# Mutations in an antibody Fv against a DUF385 domain-containing protein

The target is a DUF385 domain-containing protein from Solirubrobacter.

Target sequence: MLMRRVVNPVMDRLLRSRFHALAGRHTVLLEVRGRRSGRVFRVPVTALPGERAGELIVRSRPGRTWWRNLRGGAPVGVWIGGSRRTGVGTVRGDDQDPCVSLRFE

Starting Fv, numbered sequentially along each chain: VH: EVQLVESGGGLVQPKGSLKLSCATSGFTFSDYTMHWVRQAPGKDLEWVARIDNEDNNYATYYAASVKDRITISRDDSQSMLYLEMNSLRSEDTAMYYCVREHDIDDDGELDFWGQGTTLTVSS VL: EIQMTQTTSSLSASLGDRVTISCRASQDINNYLNWYQQQPDGAVKLLIYYTDSLQSGVPSRFSGSGSGTDYSLTITNLEQEDIATYFCQQSLSDPWTFGGGTKLEIK

This is the structural model for those sequences.
């Protein structure tokens, strides 16, 4: 009986991802590769339709700097509803009001 | 509230061994790269080691001064960071800080520090 | 490895003053420069990261500047709570290294 409480790592991952997707209507999880270290970071963001078809726009909250990893464009992973898609994130605007354009492949 | 609480420091004989622990709470520990930083009495802060998260294969890096004598490890299920130290020398006498690296901007900032635990290697 | 130098080890100033603490790297660190405050009891907190980005909860009287090898921390309107030692740290490459610290005392 006690061993039945051991959560399968894959199942635990699915449950956490599903809870995140269900909690936020426009919330997605970005996978961003760090420009300095090459490490992968996961960034929860609100992504809304952009002016262009197939584009999502993410606005960074004031004082956040994660978007610096996407200057000049960079590949990203995007988790939407528990499913992962790949795309390119590109910084638009200036450093005082940055936004990130997400385009899926 | 982010909390990092070190323990396991104390007085140890030269060539002895000690294992430091850091209990963490208030954040999702498994998402973060974790570090140990030390400060000998009256000296500069010295970076000791880091261990990456699971998504980055728990990769480790050690300062040259401690390589092969020290092992950093983590237990994500218990939100614990460890530093196992062997073949201790007098220069290992220091305050040891458990430190979190901020997880999403990759600027390498150490954004939360524990209060530290003191290791003293008798001379 | 990259050496970080803070040539001023100790600094005295009056309440309300403006002070600037300098930090020099042995090579270009491409703005990967962070500032920490260490209280007399040993507690450490992050102040500034990536040269000039203010950590959440840090008063705006703290600011950072610099590029290349030369960096500065500026504190305006000094308050009693600013009695501390200030360290710079480079995060460009392993091993990460700290400056020797600048101890700030209020007259």

All complex structures described here are computed, and all effects on binding are judged from those models rather than measured.

## 1. Heavy D103S, I104N and D107P with light T51A

The first design combines heavy D103S, I104N and D107P in CDR-H3 with light T51A in CDR-L2, and is predicted to bind far more weakly than the starting Fv. It yields no reliable model of the complex, so only the original contacts can be read.

Heavy I104 rests against target V43 and W66, and heavy D107 forms salt bridges with target R35 and R68. Asparagine is a poor match for that hydrophobic surface, while proline removes the charge and constrains the loop. Either could contribute to the loss. Heavy D103 only grazes target F41, and light T51 makes no consistent contact. The starting Fv remains the running best.

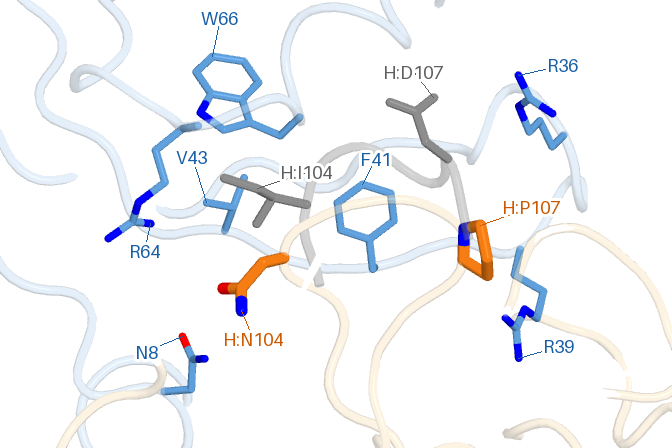
Heavy I104N and D107P near target R36, F41, V43 and W66, with old side chains in gray, new ones in orange and target residues in blue. Dashes in these pictures mark polar contacts in a single prediction; only those that persist from model to model count as bonds in the text.

## 2. Heavy H102Y and I104F

Heavy H102Y and I104F, both in CDR-H3, are together predicted to strengthen binding. H102 has no lasting contact, whereas Y102 brushes target R4, R5 and V6. At heavy position 104, isoleucine against target V43 and W66 gives way to phenylalanine against V7 and F41, and heavy D106 loses its own packing with F41.

The larger aromatic side chains may cover nonpolar surface more fully, although their contributions cannot be separated here. Both are carried forward in the new running best.

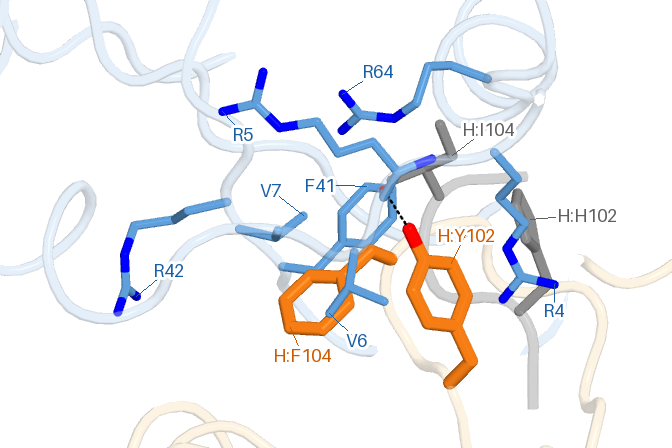
Heavy I104F and H102Y beside target R4, R5, V6, V7 and F41.

## 3. Heavy T28I and D52N with light S91A and L92R

This design adds heavy T28I and D52N and light S91A and L92R, and the result is a predicted gain. In CDR-H1, heavy I28 lies against target P9 as threonine did, offering a more hydrophobic partner for the proline ring. In CDR-H2, heavy N52 gives up the aspartate's salt bridge to target R39 and keeps only a faint contact.

In CDR-L3, light A91 retains the hydrogen bond to target R36, which comes from the backbone and needs no serine hydroxyl. Light R92 loses the leucine's marginal contact with R36. Elsewhere, heavy D105 now meets target W66, and light Y50 meets T65. These changes do not clearly explain the improvement, and no single mutation can be credited. All four enter the running best.

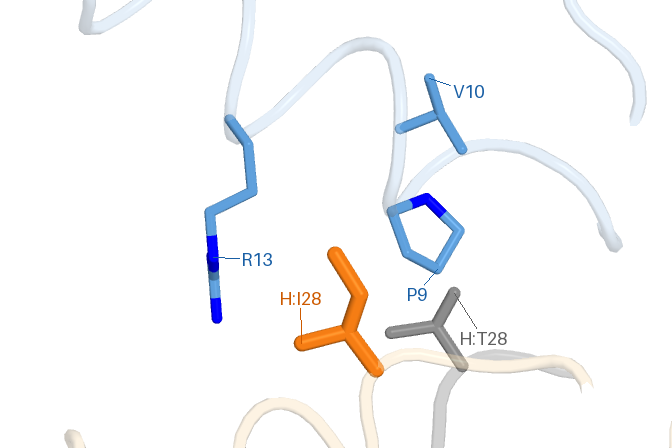
Heavy T28I beside target P9, V10 and R13.

## 4. Heavy N56Q, Y102F and D106E with light Y50H

Heavy N56Q, Y102F and D106E with light Y50H bring a large predicted loss. The complex cannot be modelled with confidence.

In the running best, heavy D106 is hydrogen-bonded to the backbone of target R35, R36 and S37 and to the S37 side chain, and it forms salt bridges with R36 and R39. Glutamate keeps the charge, but its extra methylene may push the carboxylate out of this close fit. Lengthening heavy N56 could likewise disturb its hydrogen bond to the target V40 backbone. Heavy Y102F removes the hydroxyl from a residue bonded to the target R5 backbone, and light Y50H shrinks a ring lying against target T65 and R68. Design 3 stays the running best.

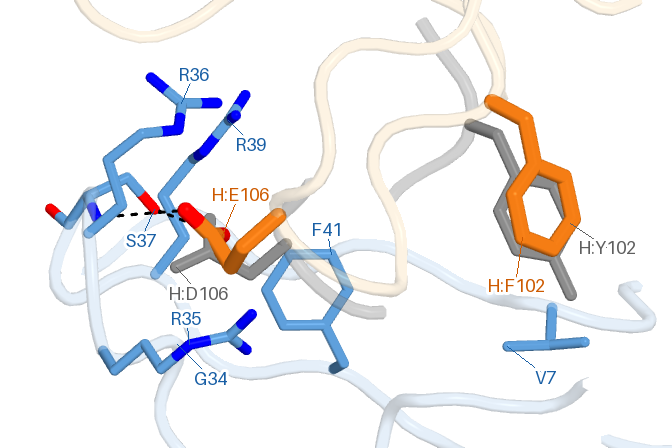
Heavy D106E and Y102F with target V7, R35, R36, S37 and R39.

## 5. Heavy F104E and G108P

With heavy F104E and G108P in CDR-H3, the Fv is predicted to bind much more weakly. In the running best, F104 lightly contacts target R5, F41, R42 and W66, while G108 skims R36. The new E104 hydrogen-bonds to target N8, and P108 presses against R36.

The Fv also shifts. Heavy D103 gains a salt bridge to target R36, but heavy E101 loses its own, and the hydrogen bonds from heavy T33 to target R39 and from heavy N56 to the V40 backbone disappear. A charge near aromatic surface, a stiffer loop, or both may be responsible. Neither mutation is kept.

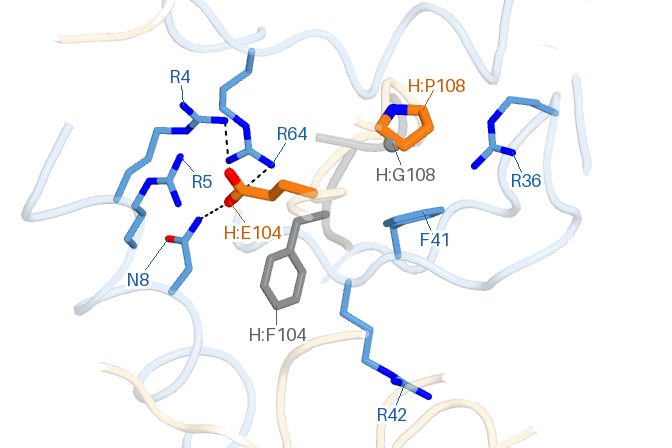
Heavy F104E and G108P near target N8, R36, F41 and R42.

## 6. Heavy I28V and R100H with light Y32L and Y49F

The combination of heavy I28V and R100H with light Y32L and Y49F is predicted to weaken binding. Heavy V28 still touches target P9, and heavy position 100 has no stable contact as either residue.

In CDR-L1, light Y32 hydrogen-bonds to target R35 and lies against R35 and R36, whereas leucine keeps only the R36 contact. In the framework, light F49 loses the tyrosine's hydrogen bond and packing with target R5 and sits against R4 and T65 instead. Nearby contacts rearrange: heavy F104 gains target F41 and N69 and heavy D107 gains a salt bridge to R68, but D107 and light Y50 lose T65, and heavy D105 loses W66. The loss of the R35 contacts is one plausible cost among several. The running best is unchanged.

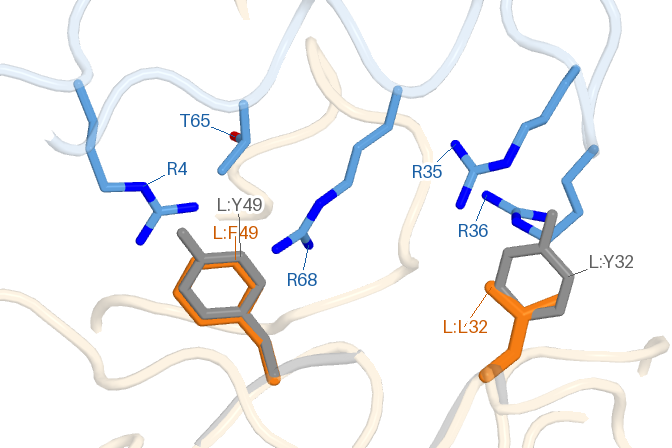
Light Y49F and Y32L with target R4, R35, R36 and T65, showing the old binder laid onto the new pose.

## 7. Heavy S30N

Heavy S30N, in CDR-H1, is predicted to be harmless, with no clear benefit. Serine has no regular contact with the target, and asparagine only just reaches R13. Light Y50 also loses its packing with target T65. Exchanging small polar residues at the rim appears to matter little, and the mutation is not carried forward.

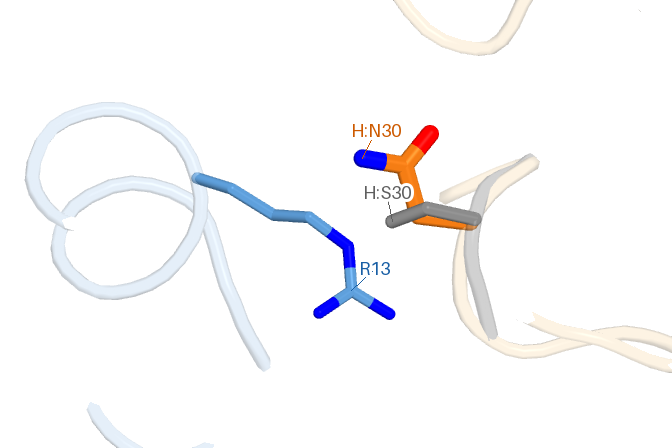
Heavy S30N near target R13, with the old binder superposed on the new pose.

## 8. Light Y49D

The framework mutation light Y49D leaves predicted binding about the same. The tyrosine's hydrogen bond and packing with target R5 vanish, the aspartate merely grazes T65, and light Y50 again loses its contact with T65.

The R5 contact therefore seems dispensable. The added negative charge finds no salt bridge, despite the target's many arginines. Design 3 remains the running best.

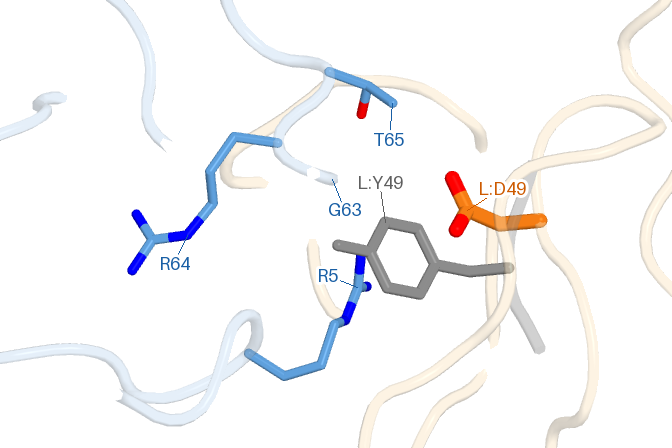
Light Y49D near target R5, G63, R64 and T65.

## 9. Heavy D103S, F104E, D105S and D106E

Rewriting the middle of CDR-H3 with heavy D103S, F104E, D105S and D106E is predicted to be very harmful. No dependable bound arrangement emerges.

In the running best, D103 forms a salt bridge with target R39, and D105 hydrogen-bonds to T65, touches W66 and bonds through its backbone to R35 and N69. The serines remove negative charge facing a basic surface. The design also repeats F104E and the lengthening of D106 at the target R35–S37 loop, so the loss may have several causes. The mutations are discarded.

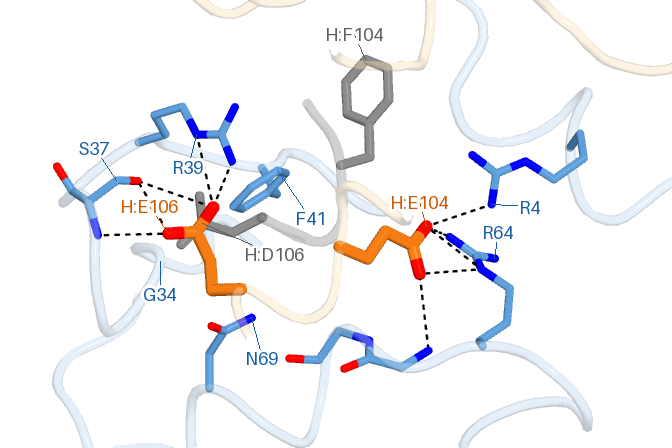
Heavy D106E and F104E among target G34, S37, R39, F41 and W66.

## 10. Heavy Y102L and D106Y

A large predicted loss follows heavy Y102L and D106Y. The Fv adopts a different pose, in which L102 only brushes target R68 and the tyrosine's contacts with R5 are gone.

Y106 hydrogen-bonds to target T65, lies against T65 and R68, and bonds to R35 through its own backbone. It reproduces neither the aspartate's salt bridges to R36 and R39 nor its hydrogen bonds to the R35–S37 backbone. A bulky neutral ring probably cannot occupy a site suited to a compact anion, though Y102L may also contribute. The running best stands.

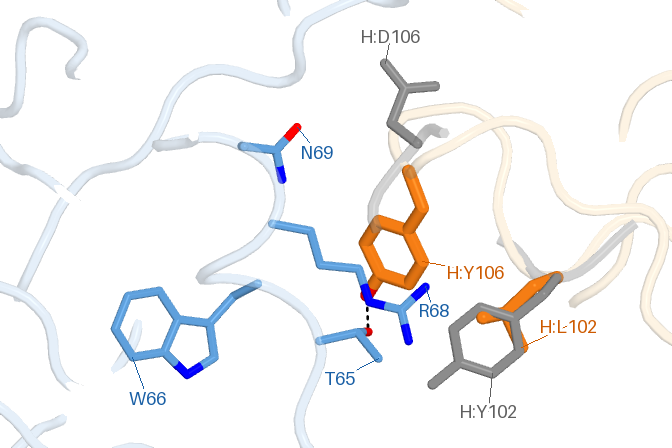
Heavy D106Y and Y102L with target T65, W66, R68 and N69, showing the old binder laid onto the new pose.

## 11. Heavy N52T, Y102F, G108S and D111M

The design carrying heavy N52T, Y102F, G108S and D111M is predicted to bind far more weakly. Its placement on the target is too uncertain to assign contacts.

Of the original residues, N52 and G108 make only glancing contacts with target R39 and R36, respectively, and D111 has no steady partner. Y102 bonds to the target R5 backbone, presumably through the hydroxyl that phenylalanine lacks. Replacing glycine might also alter the shape of CDR-H3, but the contacts alone do not account for so large an effect. Design 3 is retained.

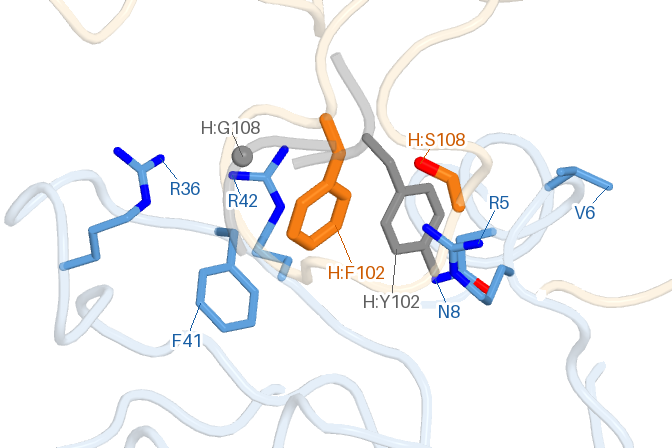
Heavy Y102F and G108S near target R5, V6, R36 and F41, with the variant laid onto the earlier design's pose.

## 12. Heavy Y102H and D111Y

Heavy Y102H and D111Y together are predicted to be helpful. H102 gives up the contacts with target R5 and only skims T65. Position 111, near the end of CDR-H3, has no persistent target contact before or after.

The Fv settles into a shifted position. Heavy D103 trades its salt bridge with target R39 for a salt bridge and packing with R64, and heavy D55 rests against R42. Heavy E101 loses its salt bridge to target R36, while an unfavorable approach between heavy R50 and target R39 is relieved. The gain may come from this rearrangement, and the design becomes the running best.

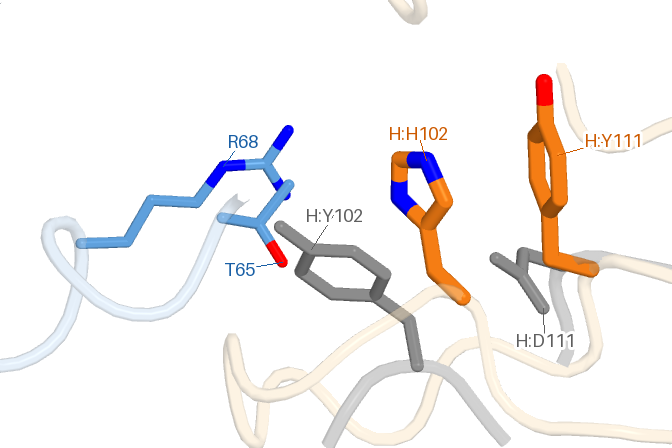
Heavy Y102H and D111Y with target T65 and R68, showing the old binder superposed on the new pose.

## 13. Heavy H102Y

Heavy H102Y alone restores the tyrosine, and the design is predicted to bind more tightly. Where histidine scarcely reaches target T65, tyrosine lies against it and hydrogen-bonds to the backbone of G63. Its longer reach and terminal hydroxyl appear to suit this site.

This new running best differs from design 3 only by heavy D111Y, so that mutation is also a predicted gain. Since Y111 has no direct partner, it may act through the shape or placement of CDR-H3.

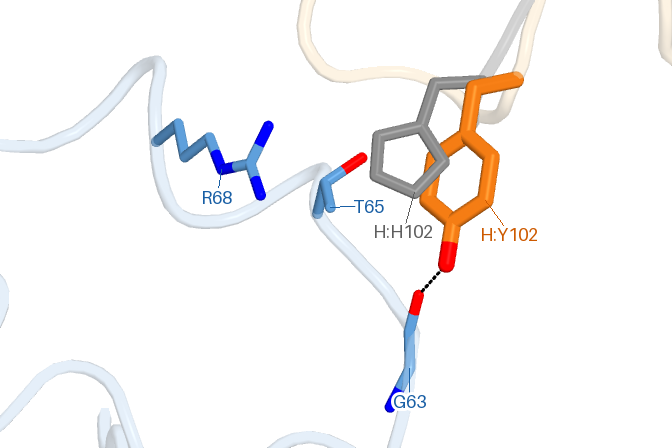
Heavy H102Y beside target G63, T65 and R68.

## 14. Heavy I28T and D103A

Heavy I28T with D103A is predicted to weaken binding sharply. Position 28 stays peripheral, exchanging faint contacts with target R4 and N8 for one with R13. D103, by contrast, lies against target R64, forms a salt bridge with it, and hydrogen-bonds to the backbone and side chain of T65. Alanine loses all of this and only grazes F41 and R42.

As the Fv moves, heavy Y102 loses target G63 and T65, and heavy D55 loses its packing with R42. New contacts from heavy F104 to target V7, heavy D107 to T65 and light Y49 to G63 apparently do not compensate. D103A is the likelier cause, though it is not isolated. Design 13 stays the running best.

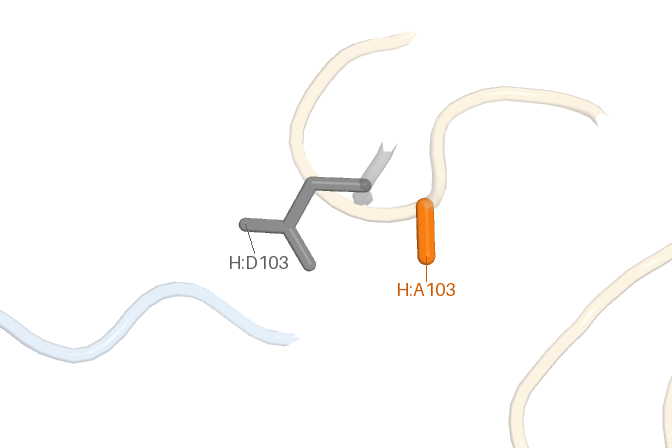
Heavy D103A, with the old binder laid onto the new pose and no target residue close enough to be drawn.

## 15. Heavy D105S and D107Y

For heavy D105S and D107Y, the outcome is a large predicted loss. No credible complex is obtained.

In the running best, D105 hydrogen-bonds to target T65, lies against T65 and R68, and forms a salt bridge with R68. D107 pairs with target R35 and R68. Neither serine nor tyrosine supplies a negative charge, so the design probably leaves these arginines poorly compensated. Neither mutation is adopted.

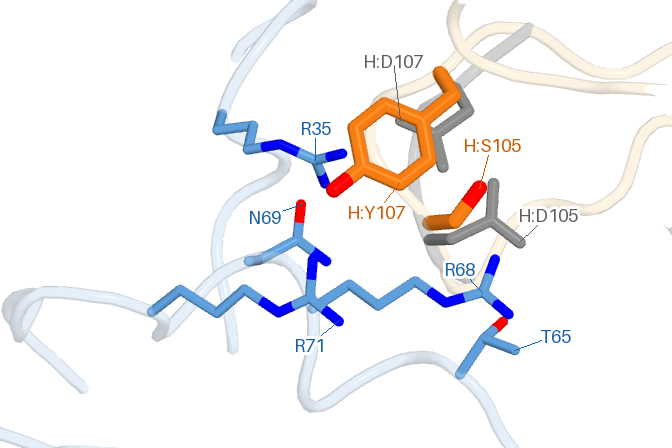
Heavy D105S and D107Y near target R35, T65, R68 and N69, with the variant laid onto the earlier design's pose.

## 16. Heavy D103N

The single mutation heavy D103N is predicted to be strongly harmful. Asparagine is nearly the same size as aspartate, yet it keeps none of the contacts with target R64 and T65 and only brushes R39, F41 and R42.

The Fv shifts, and as in design 14, heavy Y102 loses target G63 and T65, while heavy D55 loses its packing with R42. Heavy D107 gains a hydrogen bond to target T65 and light Y32 engages R35, seemingly to little avail. The carboxylate at position 103 thus appears to hold this pose in place. The running best keeps D103.

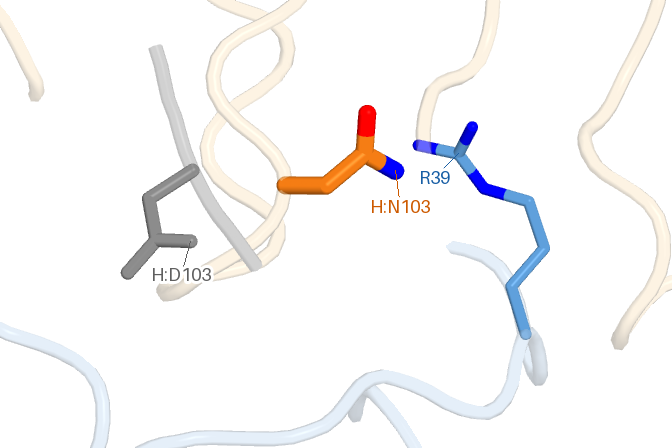
Heavy D103N near target R39, with the old binder superposed on the new pose.

## The final design and what the target favors

Design 13 is the best overall and is predicted to bind far more tightly than the starting Fv, with a confidently modelled interface. It carries heavy T28I, D52N, H102Y, I104F and D111Y and light S91A and L92R.

Final sequence: VH: EVQLVESGGGLVQPKGSLKLSCATSGFIFSDYTMHWVRQAPGKDLEWVARINNEDNNYATYYAASVKDRITISRDDSQSMLYLEMNSLRSEDTAMYYCVREYDFDDDGELYFWGQGTTLTVSS VL: EIQMTQTTSSLSASLGDRVTISCRASQDINNYLNWYQQQPDGAVKLLIYYTDSLQSGVPSRFSGSGSGTDYSLTITNLEQEDIATYFCQQARSDPWTFGGGTKLEIK

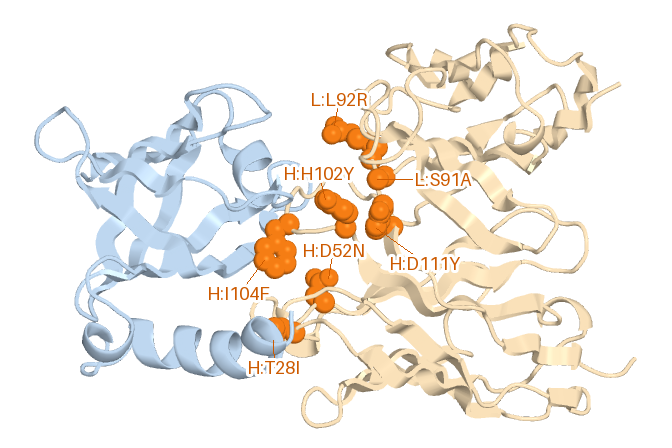
The final complex, with the target in pale blue, the binder in pale orange and side chains that differ from the start as orange spheres.

The predictions favor an acidic CDR-H3 fitted closely to the target's arginines. Heavy D106 engages the target R35–S37 loop and R39, heavy D103 holds R64 and T65, and heavy D105, D107 and E109 converge on R68, with D107 also reaching R35. The evidence for a specific carboxylate is clearest at D103, where even asparagine gives a large predicted loss. Every design replacing D105, D106 or D107 also fares much worse, although always alongside other mutations.

Among these acids, the models favor aromatic residues: tyrosine at heavy 102 for target G63 and T65, phenylalanine at heavy 104 for F41, V43 and W66, and tyrosine at heavy 111, apparently acting indirectly. Heavy T33, N52, D55, N56 and E101 support the interface along the target R39–R42 strand, while light Y32, A91 and W96 surround R36. Heavy 30 and light 49 tolerate the substitutions tried, at least in the earlier pose.

The predictions argue against neutralizing or lengthening the central aspartates and, less directly, against a charge at heavy 104 or a replacement for heavy G108. Added negative charge brings no predicted benefit at light 49, which suggests that an acid helps when it is positioned to meet a particular target arginine.